# Nanobody design against the cobaltochelatase subunit CobS

The target is the bacterial aerobic cobaltochelatase subunit CobS.

Target sequence: MQRLNHAQIDRWDIVASLSYLRADEEIAIVLARVPSKDTEAGRELVAAMVAVADLTRRSFAAGDLSTLMSPRTVITWAENCEIFHDPALAFRLSFLNKCDEAERPLVAEYFQRCFDIELGESQATIGIGG

Starting nanobody, numbered sequentially rather than by an antibody scheme: EVQLVESGGGVVQPGGSLRLSCAASGFTLSDAFMYWYRQAAGIERELIASITDEGSTYYVDSVKGRFTISRDNSENTMYLQMNSLRAEDTGLYYCAALLESEDDPSDFSTYWGQGTLVTVSS

Folding the sequences together gives this model.
Amino acid sequence: MQRLNHAQIDRWDIVASLSYLRADEEIAIVLARVPSKDTEAGRELVAAMVAVADLTRRSFAAGDLSTLMSPRTVITWAENCEIFHDPALAFRLSFLNKCDEAERPLVAEYFQRCFDIELGESQATIGIGG
Amino acid sequence: EVQLVESGGGVVQPGGSLRLSCAASGFTLSDAFMYWYRQAAGIERELIASITDEGSTYYVDSVKGRFTISRDNSENTMYLQMNSLRAEDTGLYYCAALLESEDDPSDFSTYWGQGTLVTVSS
Repeated sequence: MQRLNHAQIDRWDIVASLSYLRADEEIAIVLARVPSKDTEAGRELVAAMVAVADLTRRSFAAGDLSTLMSPRTVITWAENCEIFHDPALAFRLSFLNKCDEAERPLVAEYFQRCFDIELGESQATIGIGG
Repeated sequence: EVQLVESGGGVVQPGGSLRLSCAASGFTLSDAFMYWYRQAAGIERELIASITDEGSTYYVDSVKGRFTISRDNSENTMYLQMNSLRAEDTGLYYCAALLESEDDPSDFSTYWGQGTLVTVSS
């Protein structure tokens, strides 16, 4: 949600606030493209993907990342999950490998925070909540 | 300039039908993710349906089977066919568009129409 700061008029913060896309709204467009995930477990997975994207957007606005995950990036990630059955691999293919090498550790931390799995330890195995 | 204009709202009896239109200008409908929302007085807007740029659709449970999204690319217009209307469907219905720049993924925005009022009452 929008947060007022001293500038209040930081152009990027204003643009993000004007888009005003709640997590449930973004989850809906992902599920429209990946209807097999319209299950309790699938919605939890997509919600985690949206949470990672939101962290990258906040980090981009703060100047800590040079790119972010757009809604299309989240859709691509979810589609790649359907192909590879591996959310961590799909994340690397959809976003992480495209990030500046110096920024990848931070992006990987965002993934690990939301999925509770280290990317460098296992790329083929991810615990999936039921 | 991006604009969305809803029309087709009105007063209808329970069990009736309405078709809402969302005419888009300033962008091509098939380039955007499109949404229908509704808002009852004093309540936050509620997502009810969406359609992706490729045409895939999603509906919330409360309207599934009763409402249908469609679009006409030649008219750059999205529609919401509402059947079996109930009193709880009363509200202001908005369409919205999410647009992303192909050249800059950080450049994405949501645009809103003005809304069209649907009243379901006997």

All structures and outcomes described here are computed predictions, and none has been checked by experiment.

## 1. S50F+E100W

Placing aromatic residues in the binder's CDR2 and CDR3 with S50F+E100W is predicted to impair binding. Neither the starting design nor this mutant has a reliable placement on CobS, so no contact can explain the result. Large rings can bury a lot of surface, but they generally need a matching site to do so. Both edits are dropped.

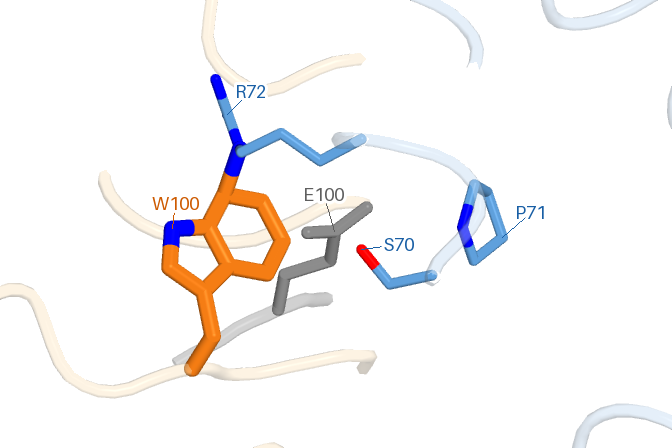
E100W near target S70, P71 and R72, with the old side chain in gray, the new one in orange and target residues in blue. Only one of the repeated predictions is pictured each time, with dashes for its possible hydrogen bonds; the text follows the consensus of the predictions, so the two can differ.

## 2. S106H

The CDR3 mutant S106H comes out behind the starting design in the prediction. A small hydroxyl side chain gives way to a bulkier imidazole ring. The binder's position is uncertain with either residue, which leaves the cause open, and serine stays.

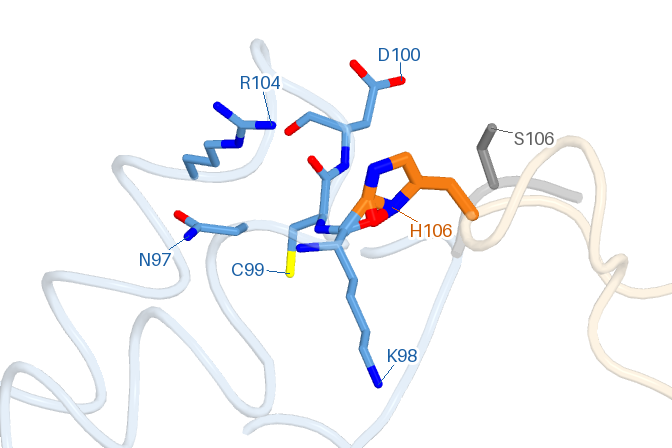
S106H with target N97, K98, C99, D100 and R104, the old binder superimposed on the new pose.

## 3. T57I+F108M

With T57I+F108M, computed binding goes down. The binder loses a hydroxyl in CDR2 and trades a rigid ring for a flexible chain in CDR3. There is still no trustworthy pose to inspect, and the effects of the two edits cannot be separated. Neither is kept.

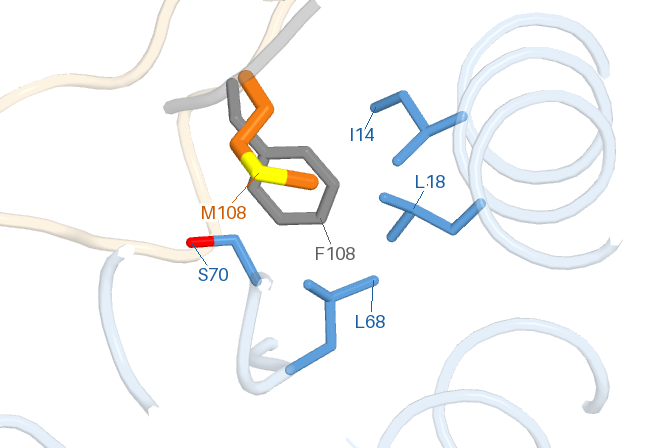
F108M with target I14, L18, L68 and S70, the old binder superimposed on the new pose.

## 4. E100R

Reversing a CDR3 charge with E100R is predicted to be damaging. This binder loop is rich in acidic residues, and arginine reduces its net negative charge without producing a well-defined complex. The starting sequence remains the best design so far.

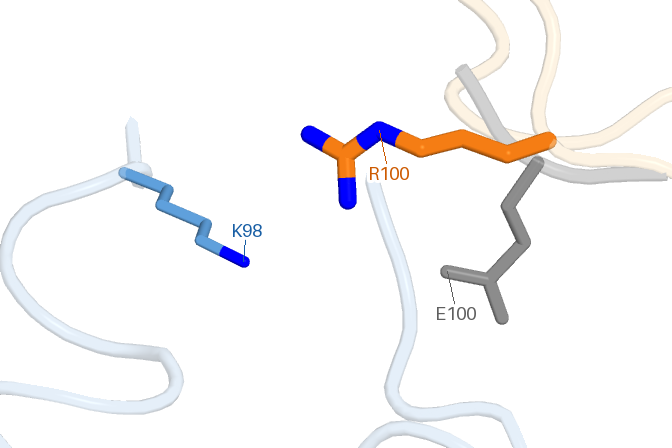
E100R beside target K98, with the old binder overlaid on the new pose.

## 5. S109I

S109I, also in CDR3, lowers predicted binding. Isoleucine offers a branched hydrophobic surface where serine is small and polar, but the docking remains too uncertain to show what either residue would meet. The edit is discarded.

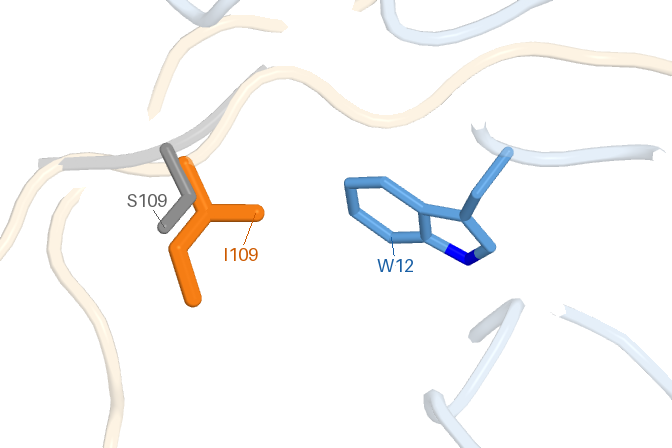
S109I beside target W12, with the old binder overlaid on the new pose.

## 6. Y58V

The prediction puts the CDR2 mutant Y58V behind the starting design. Valine has neither the reach nor the flat aromatic face of tyrosine, and it also lacks the hydroxyl. Without a dependable pose, this comparison cannot say which feature matters. The binder keeps Y58.

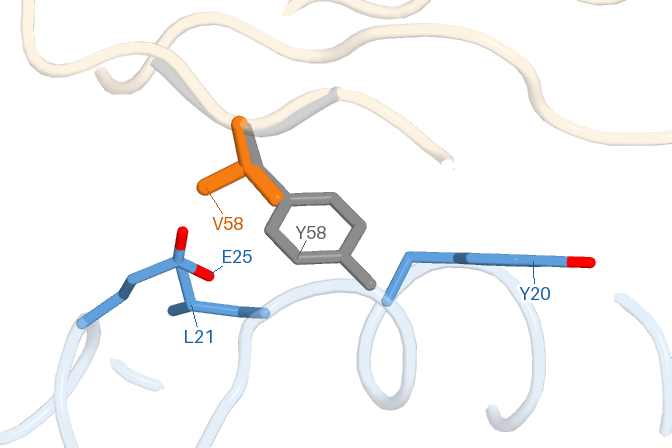
Y58V with target Y20, L21 and E25, the old binder superimposed on the new pose.

## 7. T52V

Computed binding goes down with T52V in CDR2. The edit nearly preserves side-chain shape, exchanging a hydroxyl for a methyl group. That hints at a use for polarity here, although neither design is placed firmly enough to identify a partner on the target. Threonine is retained.

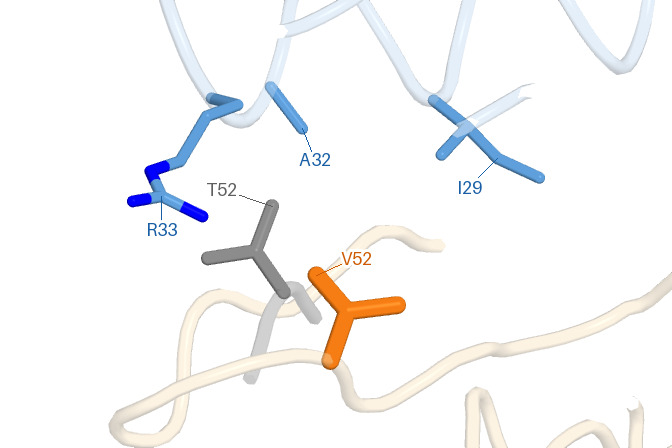
T52V near target I29, A32 and R33.

## 8. E54D

Shortening an acidic CDR2 side chain with E54D is predicted to improve binding. Whereas the E54 design has no settled position on CobS, the mutant adopts a credible pose, with binder D54 lying against the helical target residue R33 and forming a salt bridge to it.

Both residues carry the same charge, so the gain probably comes from geometry. Aspartate is one methylene shorter and less flexible, which may let it meet the arginine while the surrounding loop sits close to the helix. The E54D mutant becomes the best design so far.

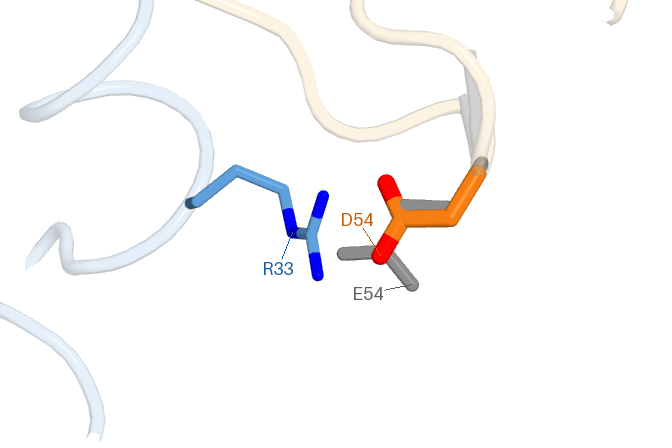
E54D beside target R33.

## 9. P105F+S106N

Adding P105F+S106N to the E54D design is predicted to be severely damaging. Before these CDR3 edits, binder P105 only grazes target T67, L68 and S70, while binder S106 rests against target F60 and L68. Afterwards the binder can no longer be placed reliably. Removing proline may loosen the loop, or the larger side chains may not fit, and the pair does not distinguish these possibilities. Both edits are dropped.

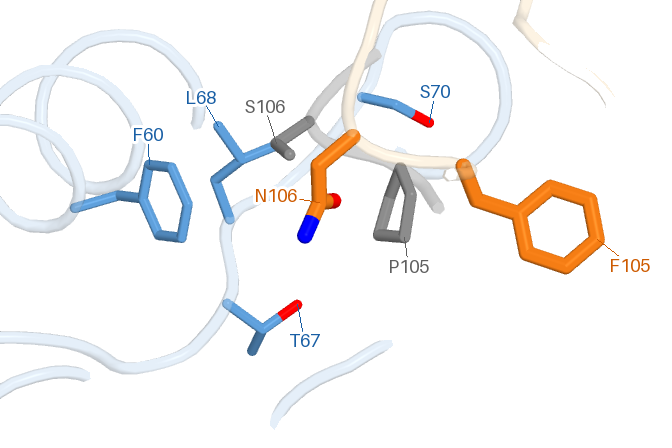
P105F+S106N with target F60, T67, L68 and S70, the mutant superimposed on the earlier design's pose.

## 10. S101D+D107L

With S101D+D107L in CDR3, the modelled interface improves greatly. Neither original residue has a consistent partner on CobS. In the mutant, binder D101 touches target L18, and binder L107 lies along target L18, S19 and Y20, where a strand runs into a loop. Leucine plausibly suits this partly hydrophobic surface better than a carboxylate, which is costly to bury, but the gain belongs to the two edits together.

The pose also shifts. Binder Y58 reaches target D38, binder P105 settles against target S70, and binder K64 approaches the similarly charged target R43. Binder F33 leaves target R72 and I75, and binder D53 loses its salt bridge to target R33. The best design so far is now E54D+S101D+D107L.

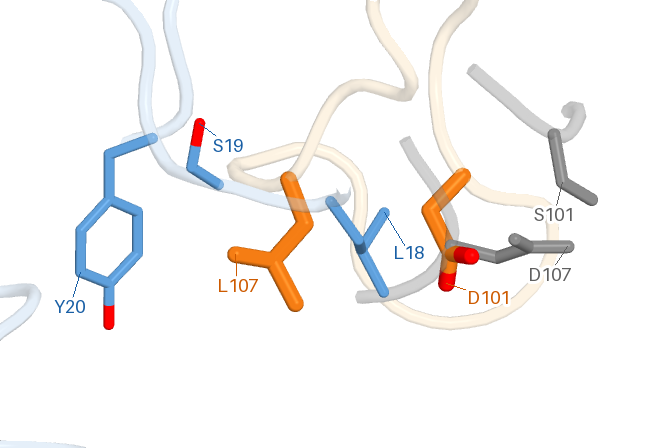
S101D+D107L with target L18, S19 and Y20, the old binder superimposed on the new pose.

## 11. Y35I+F108V

Y35I+F108V, which replaces rings in CDR1 and CDR3 with smaller branched side chains, is predicted to impair binding. Binder Y35 hydrogen-bonds to the backbone of target E25 and lies against E25 and I29. Isoleucine touches target L21 and I29 but cannot supply that bond. Binder V108 keeps the backbone hydrogen bond to target S19, yet contacts target Y20 instead of L21 and P71.

The binder moves, gaining some contacts but separating its T52 from target I29 and its Y58 from target D38. The loss of either ring could be responsible, and neither edit is kept.

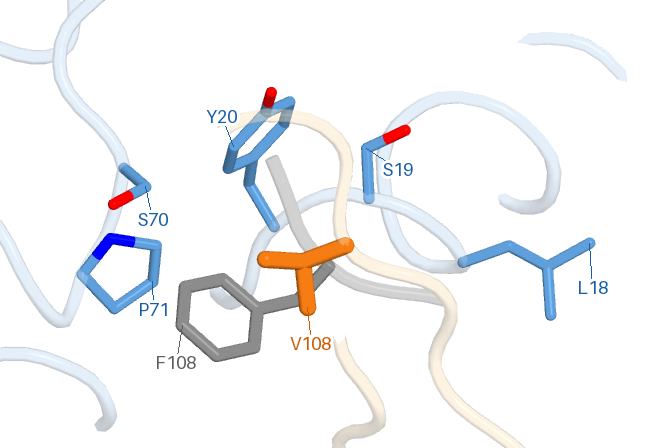
F108V with target L18, S19, Y20, S70 and P71, the old binder overlaid on the new pose.

## 12. E102P

E102P is predicted to be tolerated, leaving binding about the same. Neither glutamate nor proline makes a lasting target contact from this CDR3 position, so the loop appears able to give up a charge and accept a backbone constraint here. With no clear benefit, the edit is not carried forward.

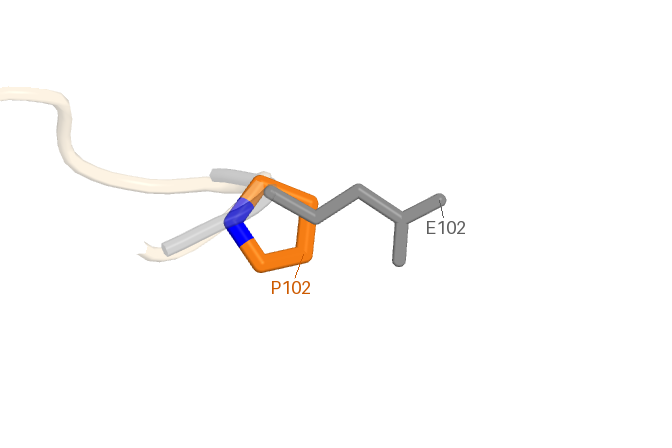
E102P, with no target residue near enough to be drawn.

## 13. S106A+F108W

The CDR3 mutant S106A+F108W comes out far behind in the prediction. Binder S106 touches target Y20, R57 and L68, whereas alanine touches F60 and L68. Binder W108 still reaches target L21 and P71 and adds L18, but a hydrogen bond to target S17 replaces the backbone pairing with S19.

In the shifted pose, binder D101 and L107 both lose target L18, and binder P105 loses target S70. The larger ring may push the loop out of register with the target strand, although the missing serine hydroxyl could also contribute. Both edits are discarded.

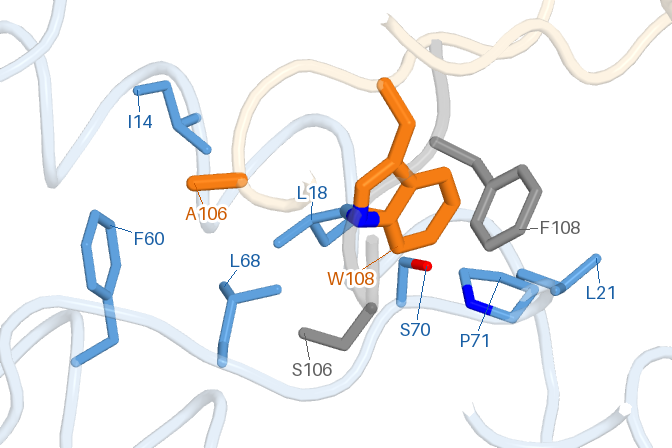
S106A+F108W with target I14, L18, L21, F60, L68, S70 and P71, the old binder overlaid on the new pose.

## 14. Y35K+Y111F

The modelled interface deteriorates sharply with Y35K+Y111F. Binder K35 preserves a hydrogen bond to the backbone of target E25 and still touches I29, but lacks the packing that tyrosine makes against E25. In CDR3, binder F111 keeps target A16 and loses I14.

Elsewhere, the binder's framework residue L47 comes away from target E25 and A28, and binder S106 loses target L68 while gaining a hydrogen bond to R57. One reading is that position 35 needs its ring as well as its hydrogen bond, though Y111F may share the blame. Both tyrosines stay.

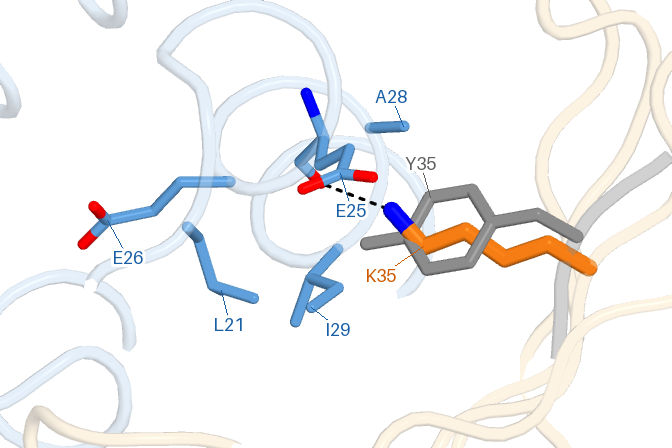
Y35K among target L21, E25, E26, A28 and I29.

## 15. S106F

Computed binding falls steeply with S106F. In the best design so far, the binder's serine sits against target Y20, R57 and L68, and with phenylalanine there is no longer a convincing pose. This single edit shows that position 106 is sensitive in its own right, most likely because the site has no room for a large ring. Serine is retained.

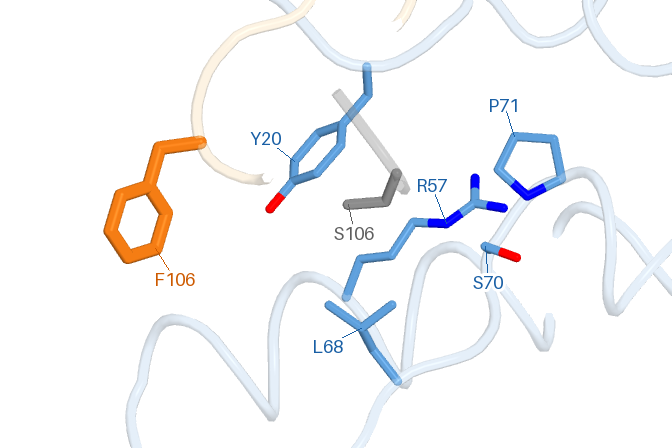
S106F with target Y20, R57, L68, S70 and P71, the mutant superimposed on the earlier design's pose.

## 16. Y58F

Y58F comes out level with the best design so far in the prediction. Either binder residue contacts target A28, L31, A32 and D38, so the hydroxyl looks dispensable. Together with the setback for Y58V in the starting design, this suggests that the ring is the useful part.

Binder Y111 also loses target I14 and A16 at no evident cost, hinting that those contacts are secondary. The edit is not adopted.

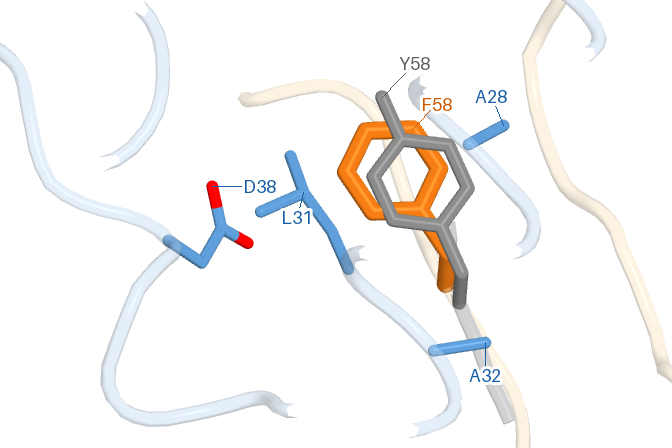
Y58F with target A28, L31, A32 and D38.

## 17. D54E+L107D

Restoring two starting residues with D54E+L107D is predicted to impair binding severely. Beforehand, binder D54 forms a salt bridge with target R33, and binder L107 covers target L18, S19 and Y20. The mutant has no dependable placement at all.

The cost cannot be divided between the two reversions. However, this mutant differs from the start only by S101D, so that edit alone is not enough to establish a pose. D54 and L107 remain.

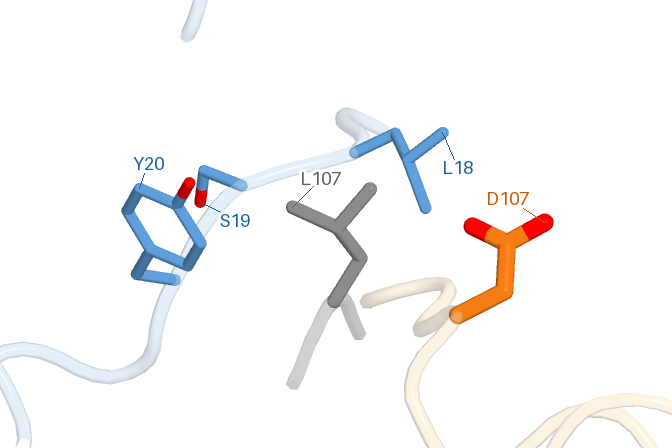
L107D with target L18, S19 and Y20, the mutant overlaid on the earlier design's pose.

## 18. P105N

P105N is predicted to be highly damaging. Binder P105 rests against target S70, and with asparagine the position of the whole nanobody becomes uncertain. That modest contact hardly explains so large an effect. More plausibly, proline restricts the CDR3 backbone and helps present residues 106 to 108 to the target. The edit is dropped.

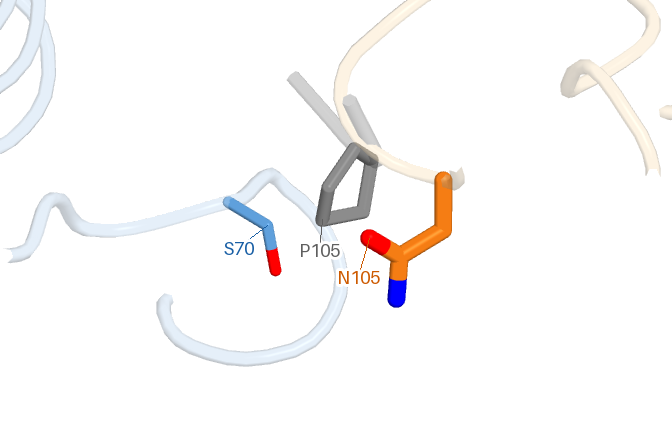
P105N beside target S70, with the mutant overlaid on the earlier design's pose.

## Final design and what CobS favors

The best design overall is E54D+S101D+D107L, which has a confidently modelled interface and far better predicted binding than the start.

Final sequence: EVQLVESGGGVVQPGGSLRLSCAASGFTLSDAFMYWYRQAAGIERELIASITDDGSTYYVDSVKGRFTISRDNSENTMYLQMNSLRAEDTGLYYCAALLEDEDDPSLFSTYWGQGTLVTVSS

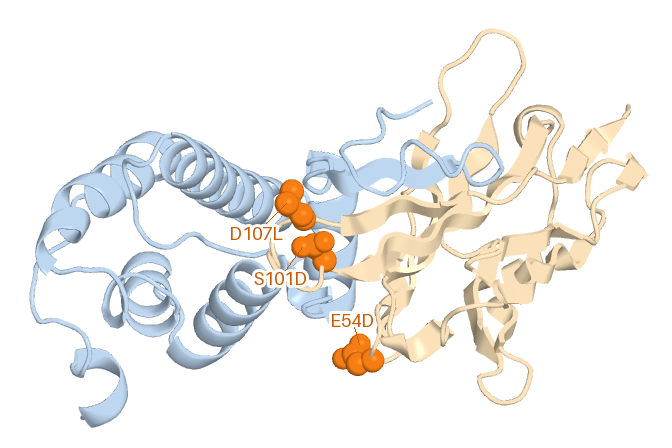
The whole final complex, with the target in pale blue, the binder in pale orange and the side chains that differ from the start as orange spheres.

The predictions favor a binder that engages both the target helix around E25 to R33 and the stretch from S17 to L21. On the helix, they favor a short acid at binder position 54 to pair with target R33, and an aromatic ring at binder position 58, either tyrosine or phenylalanine. Binder Y35 supplies packing and a hydrogen bond to the backbone of target E25, which also meets the binder's framework residues Y37 and L47.

Along the strand, the favored CDR3 combines D101 with a hydrophobic L107, both against target L18. Binder F108 and T110 pair backbone to backbone with target S19 and S17, respectively, while the F108 ring covers target L21 and P71. Just before this segment, the predictions favor a rigid proline at binder position 105 and a small serine at 106. Binder D53 and E100 add salt bridges to target R72.

The clearest things to avoid are a bulky ring at binder position 106 and the loss of proline at 105. Replacing binder Y35, shrinking or enlarging F108 and returning an acid to 107 are also disfavored in the predictions, although each of those conclusions rests on paired edits.